# Nanobody variants against bacterial nitrogen regulatory protein P-II

Target, nitrogen regulatory protein P-II: MKRITAIIKPFKLDEVREALAEAGLTGLTVTEVKGFGRQKGHTELYRGAEYVVDFLPKVKIEVVVTDAQCEEVIDAIVGAARTGKIGDGKIFVSPIDRVIRIRTGEENEAAI

Starting nanobody, numbered sequentially along the chain: QVQLQESGGGLVQPGGSLRLSCAASGFPVYNYNMSWVRQAPGEGREWVSYIRLIFDETYYADSVKGRFTIARDNVKNTLYLLMDSLKSDDTAVYYCARVRRFGESGESLGNLEVWGQGTQVTVSS

Backbone model:
Amino acid sequence: MKRITAIIKPFKLDEVREALAEAGLTGLTVTEVKGFGRQKGHTELYRGAEYVVDFLPKVKIEVVVTDAQCEEVIDAIVGAARTGKIGDGKIFVSPIDRVIRIRTGEENEAAI
Amino acid sequence: QVQLQESGGGLVQPGGSLRLSCAASGFPVYNYNMSWVRQAPGEGREWVSYIRLIFDETYYADSVKGRFTIARDNVKNTLYLLMDSLKSDDTAVYYCARVRRFGESGESLGNLEVWGQGTQVTVSS
């Protein structure tokens, strides 16, 4: 099992959600976050020193998939979220040892 | 409004080369896995090649490996199939198609959703 974590541009959230829902992946988590990276920000003063502030709104999506589904879910997220411009974000893939559905006690692939 | 239009087919002698083009409208090709499929006279459709949106990874049927090259131009929004060392067995109508986002791969015909009209390639001495 893998957890896929995608940091994407906020305006791409609906398209990514729709792509995942079309595959029957409705169990996803969404978090509003701030990203710091190569995307241009603006200049602010802090304690009399000038610095560039480039924390920008992003959305974090998390979904857990089987190993067999992993690559096609990555392709779907990239295809839905990519603009070709700086700030498109990243996908992180992490192993997941255990999944437990709280309501039923179903485990692992049965809980996905 | 999603459409694919193939071009570049024609008559060519064995050992010759052709470049097929597939112009896409209504969607960006770099956001999808994309495939080429062919259909010889009196036969079913045969998968030829696909290109993955991740790093433009390419996959080929054994019958064309080493002779054909799939590529795309994201600026022109166009998919290509470069065909070298053509044989009479390569005579077919060639289609480009878009792979659905939750298909297993572009190799499976069941995972292909948007089809072009096809372009005829004839390899004859």

All structures and outcomes here were predicted and assessed at the interface by computation, and none was measured.

1. L53Y ranked far worse than the starting design, which remained the current lead. In CDR2, L53 had rested against target D75 and V78, its backbone hydrogen-bonded to target R82. The variant could not be placed reliably, perhaps because a tyrosine ring was too large to lie against that helix.

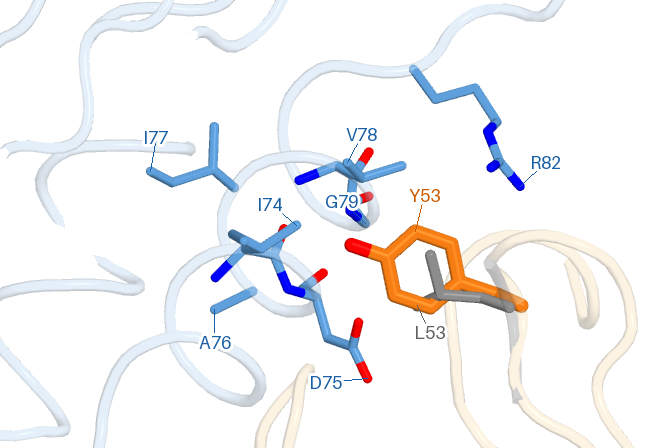
L53Y overlaid on the earlier pose near target D75, V78 and R82, with the old side chain gray, the new one orange and target residues blue. Each close-up shows one of several predicted models, with close polar atoms joined by dashes; the discussion ignores those that don't recur across predictions.

2. F102G came out ahead in the prediction and became the current lead. The CDR3 phenylalanine had contacted target A19, L20, A23, V73 and A76, whereas glycine only grazed E22, A23, E72 and A76. Giving up hydrophobic contact is usually costly, so the ring may have been crowding the helices or straining the loop.

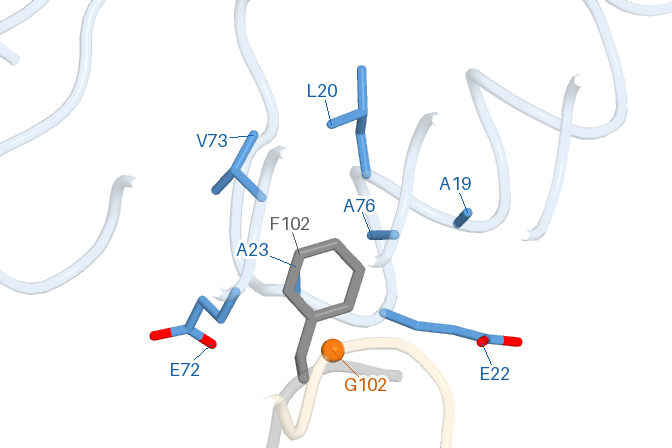
F102G beside target A19, L20, A23, V73 and A76.

3. N31F was predicted to be strongly deleterious. In CDR1, N31 had lain against target G79 and hydrogen-bonded to the backbone of R82. A phenyl ring adds bulk and cannot make that bond, which may be why no dependable binding mode emerged.

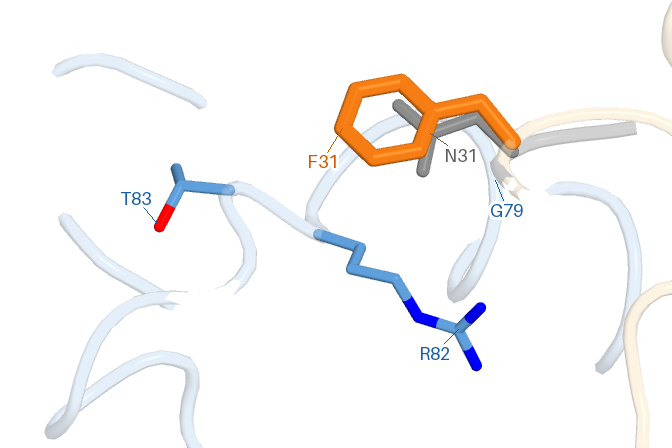
N31F with target G79, R82 and T83.

4. R52H/G102H was much inferior by the score, and its placement was uncertain. CDR2 R52 had formed salt bridges with target E71 and D75, which a shorter, mostly neutral histidine would struggle to maintain. Bulk also returned to binder position 102, so either replacement could have been responsible.

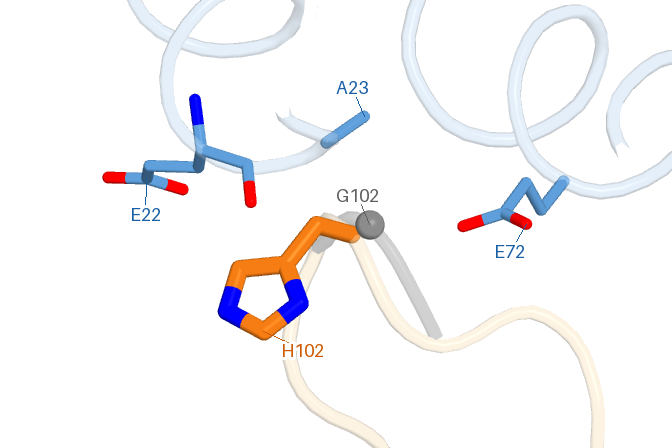
G102H superimposed on the earlier pose, near target E22, A23 and E72.

5. G103K/E104K was predicted to strengthen binding and was carried forward. Binder E104 had touched target E72 and sat near the like charge of D75. K104 lay along target E71 and E72, with a backbone hydrogen bond to E72. K103 brushed target E22 and E72, where glycine had made no steady contact. Better charge matching with this acidic surface probably helped, though neither lysine was tested alone.

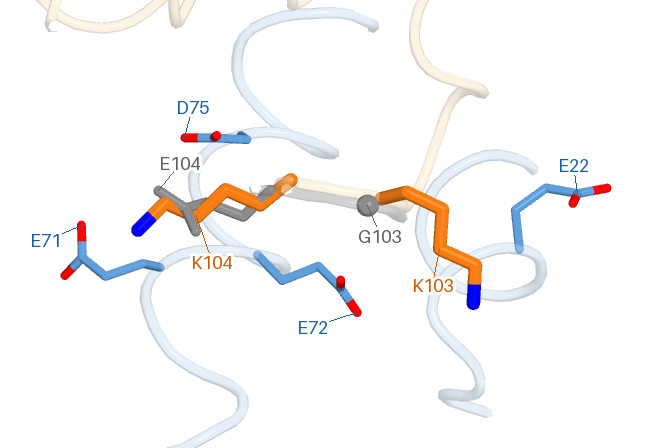
G103K/E104K among target E22, E71, E72 and D75.

6. Y30W/R101L fell far behind in the prediction. W30 kept the contacts with target R82 but lost a hydrogen bond to the T83 backbone. L101 still covered target A19, G79 and A80, without arginine's salt bridge to E15 or its bond to the G79 backbone. Binder L53 gained contact with target D75, but the costs of the two replacements could not be separated.

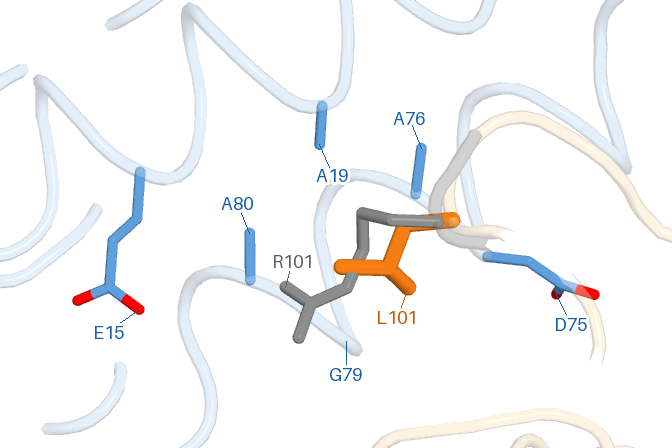
R101L facing target E15, A19, G79 and A80.

7. Y30G/R101W ranked far below the current lead. G30 retained only the backbone hydrogen bond to target R82, losing the ring's contact with it. W101 met target A19, G79 and A80 but made neither of arginine's polar interactions. A looser CDR1 or an oversized ring in CDR3 could each have contributed.

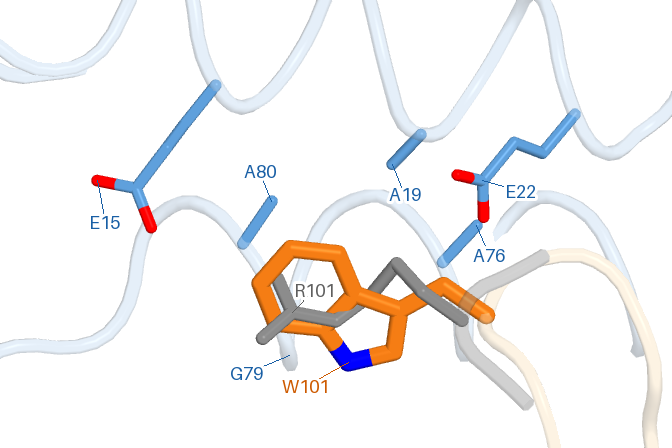
R101W with target E15, A19, G79 and A80.

8. R52H/K103R/K104H was predicted to weaken binding greatly, and no trustworthy complex was obtained. R103 preserved a positive charge, but the histidines largely removed two others, one facing target E71 and D75 and one beside E71 and E72. That plausibly left the acidic patch poorly matched.

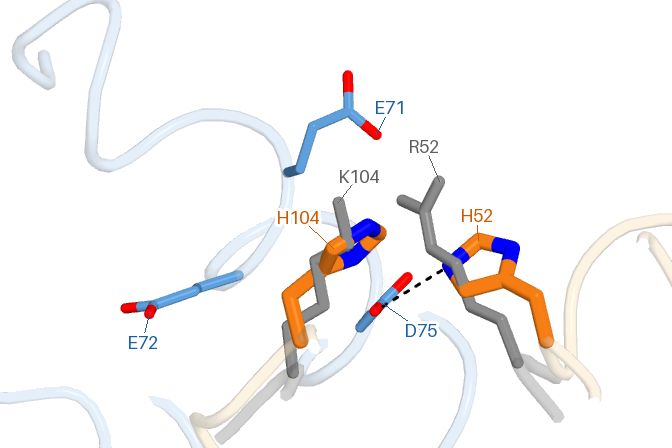
R52H and K104H near target E71, E72 and D75.

9. N33R/R101K/K104D came out far behind by the score, with no settled orientation. Binder N33 had hydrogen-bonded to target D75, and arginine may have been too long for that space. D104 put an acid back where the loop had met target E72, while K101 kept the charge of R101 but changed its hydrogen-bonding geometry. No single cause could be assigned.

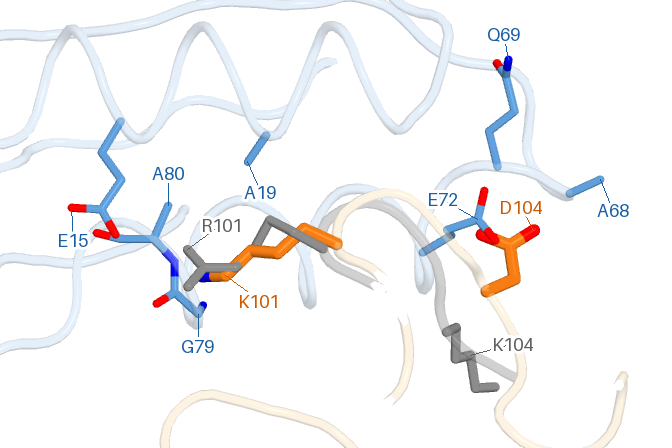
R101K and K104D laid over the earlier pose, with target E15, A19, E72 and G79.

10. Y30G/R101F/K104L ranked much worse. G30 held target R82 only through its backbone, F101 kept only the contact with target G79, and L104 stayed on target E72 but lost E71. The interface had thinned at all three sites.

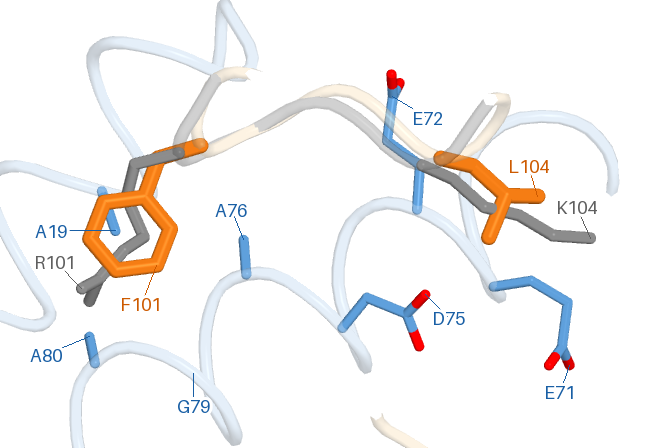
R101F and K104L beside target A19, E71, E72 and G79.

11. For N33G/G102L the prediction was strongly deleterious, and the binding geometry was unresolved. Glycine removed the amide that had bonded to target D75. Leucine needed room where binder G102 had skimmed target A19, A23 and A76, so both a lost bond and crowding were plausible.

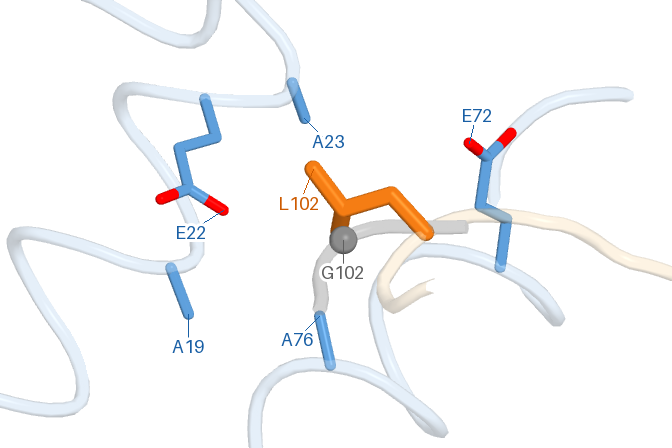
G102L among target A19, E22, A23, E72 and A76.

12. S108N was predicted to be about neutral, leaving the current lead in place. Neither serine nor asparagine at this CDR3 position engaged the target steadily. Binder I54 picked up contact with target I74, without evident benefit.

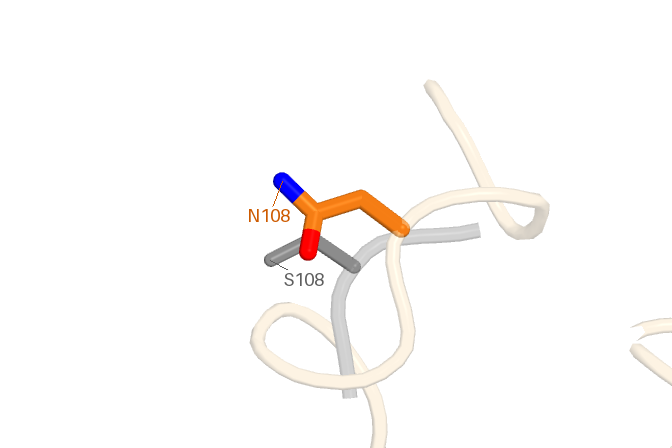
S108N, with no target residue near enough to be drawn.

13. R101F on its own was far inferior by the score. The ring touched target A19, A76 and G79, but the A80 contact, the E15 salt bridge and the bond to the G79 backbone were gone. A rigid ring probably followed this surface of small residues less well than a flexible chain, though shape and charge had changed together.

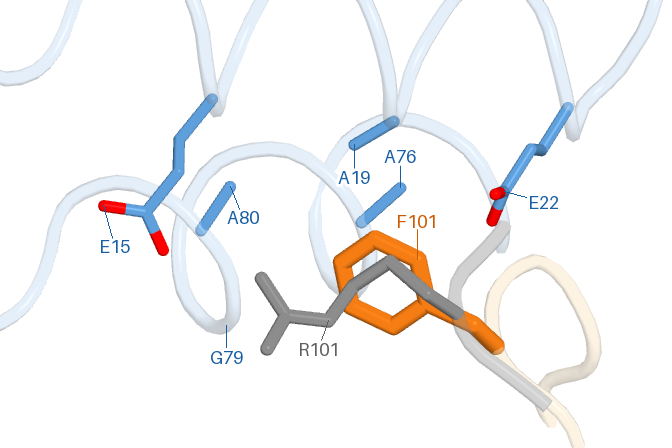
R101F against target E15, A19, A76, G79 and A80.

14. Y30E/R52I/L53M ranked far worse and could not be positioned with confidence. It removed the ring lying on target R82 and the charge paired with target E71 and D75, and it reshaped the side chain on target V78. Losing the salt bridges was a likely contributor, but was not isolated.

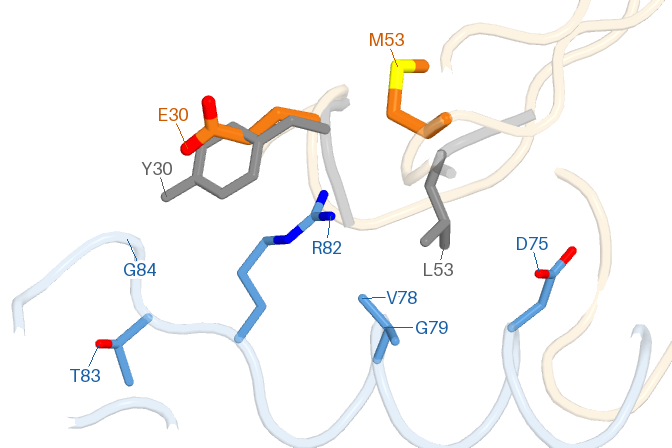
Y30E and L53M overlaid on the earlier pose, near target D75, V78, R82 and T83.

15. G102V was predicted to weaken binding substantially. Valine made firmer contact with target E22 and A23, but binder R101 lost its bond to the target G79 backbone, and binder K104 lost its hold on target E72. Even a modest side chain apparently displaced the neighboring residues, consistent with the earlier gain from removing phenylalanine.

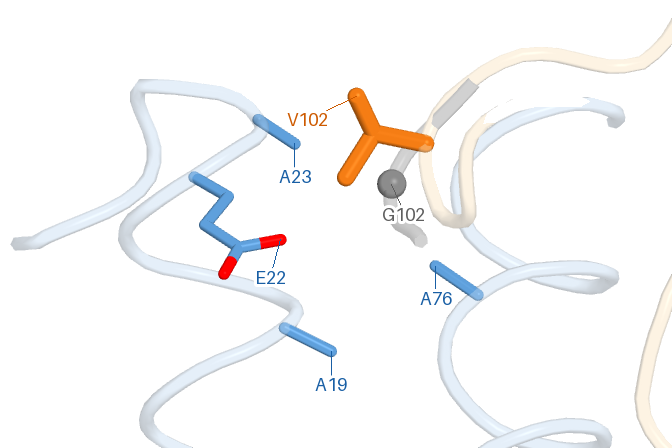
G102V next to target A19, E22, A23 and A76.

16. R101M/S108N/E113D ranked better and became the current lead. M101 kept the contacts with target A19, G79 and A80 without arginine's polar bonds, so the E15 salt bridge was dispensable here. Binder R100 now leaned on target E22, while binder N31 lost its packing against target G79. Neither N108 nor D113 touched the target consistently. Flexible, unbranched methionine may have suited the shallow surface, but although S108N alone had been neutral, an indirect effect of the other replacements remained possible.

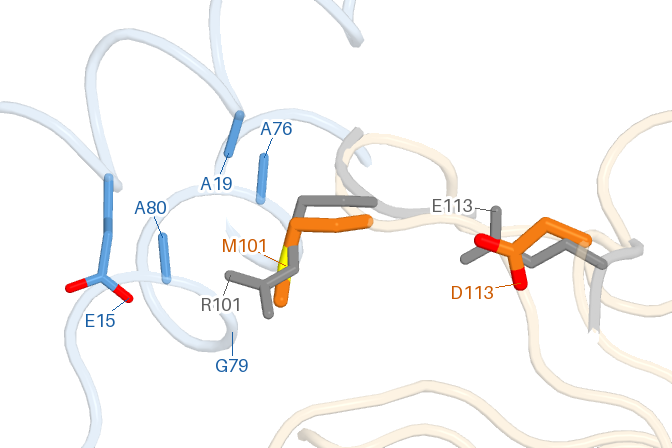
R101M and E113D, with target E15, A19, G79 and A80.

17. I54F/K104I came out far behind in the prediction, without a reliable arrangement of the two proteins. CDR2 I54 had fitted against target I74 and V78, where phenylalanine may have been too bulky. Isoleucine at binder position 104 also removed the positive charge beside target E71 and E72.

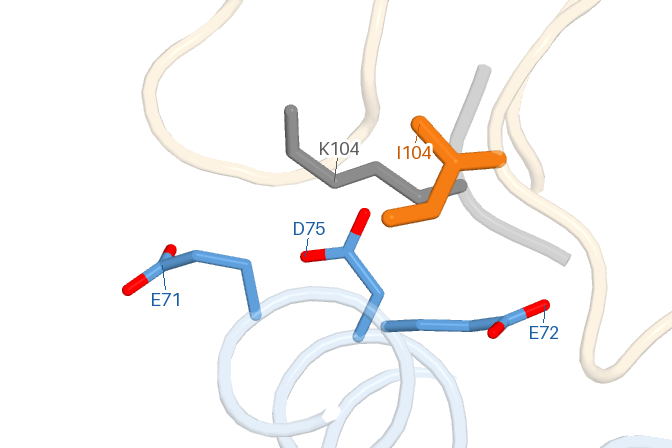
K104I near target E71, E72 and D75.

18. M101Y/G102Y was predicted to be highly deleterious. Y101 reached only target A19, and Y102 sat on target E22 and A23. Binder K104 gained contact with target D75, but binder R100 lost its contact and salt bridge with target E22, and binder R52 no longer lay against target E71. The adjacent rings seemed to have shifted the surrounding interface.

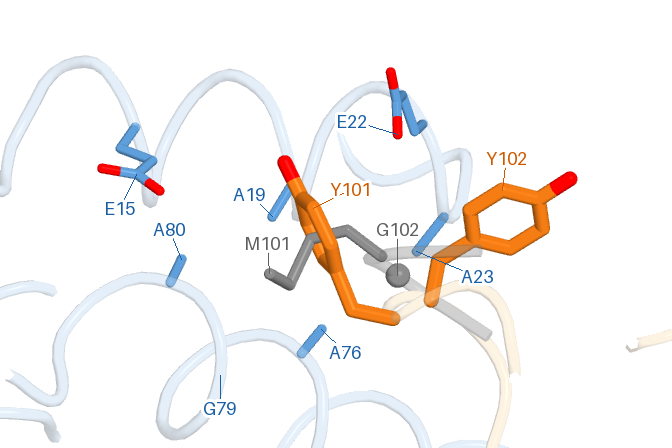
M101Y/G102Y with target A19, E22, A23, G79 and A80.

19. Y30W ranked worse than the current lead. Tryptophan preserved both the backbone hydrogen bond and the packing with target R82, and extended onto T83 and G84. These contacts did not explain the decline.

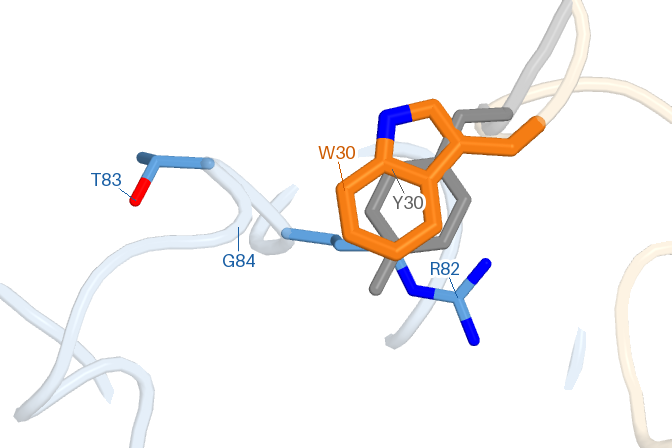
Y30W beside target R82, T83 and G84.

The best design was variant 16, carrying R101M/F102G/G103K/E104K/S108N/E113D. It ranked far better than the start and had a confidently predicted interface.

Its sequence: QVQLQESGGGLVQPGGSLRLSCAASGFPVYNYNMSWVRQAPGEGREWVSYIRLIFDETYYADSVKGRFTIARDNVKNTLYLLMDSLKSDDTAVYYCARVRMGKKSGENLGNLDVWGQGTQVTVSS

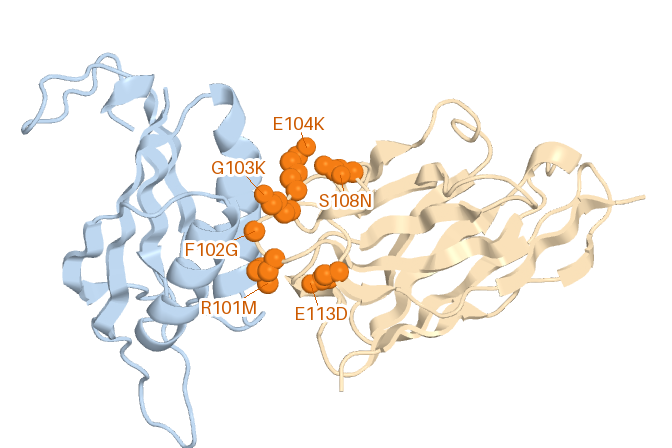
The final complex, with the target pale blue, the binder pale orange and side chains that differ from the start as orange spheres.

The predictions favored a binder that met the target's acidic helices with positive charges and hydrogen-bond donors: R52 at target E71 and D75, N33 at D75, K104 at E71 and E72, and R100 at E22. Aliphatic L53 and I54 covered target V78, with I54 also reaching I74. At the target's R82 loop, binder Y30 was preferred to tryptophan, and the small amide of binder N31 bonded to the backbone of target G79 and R82.

In CDR3, the favored arrangement was a flexible, unbranched side chain at 101 over target A19, G79 and A80, followed by glycine at 102. The predictions argued against rings at binder positions 31, 53 and 101 and against bulk at 102, even when it added contacts. They also disfavored removing the positive charge at 52 or 104, although that evidence came only from combined replacements.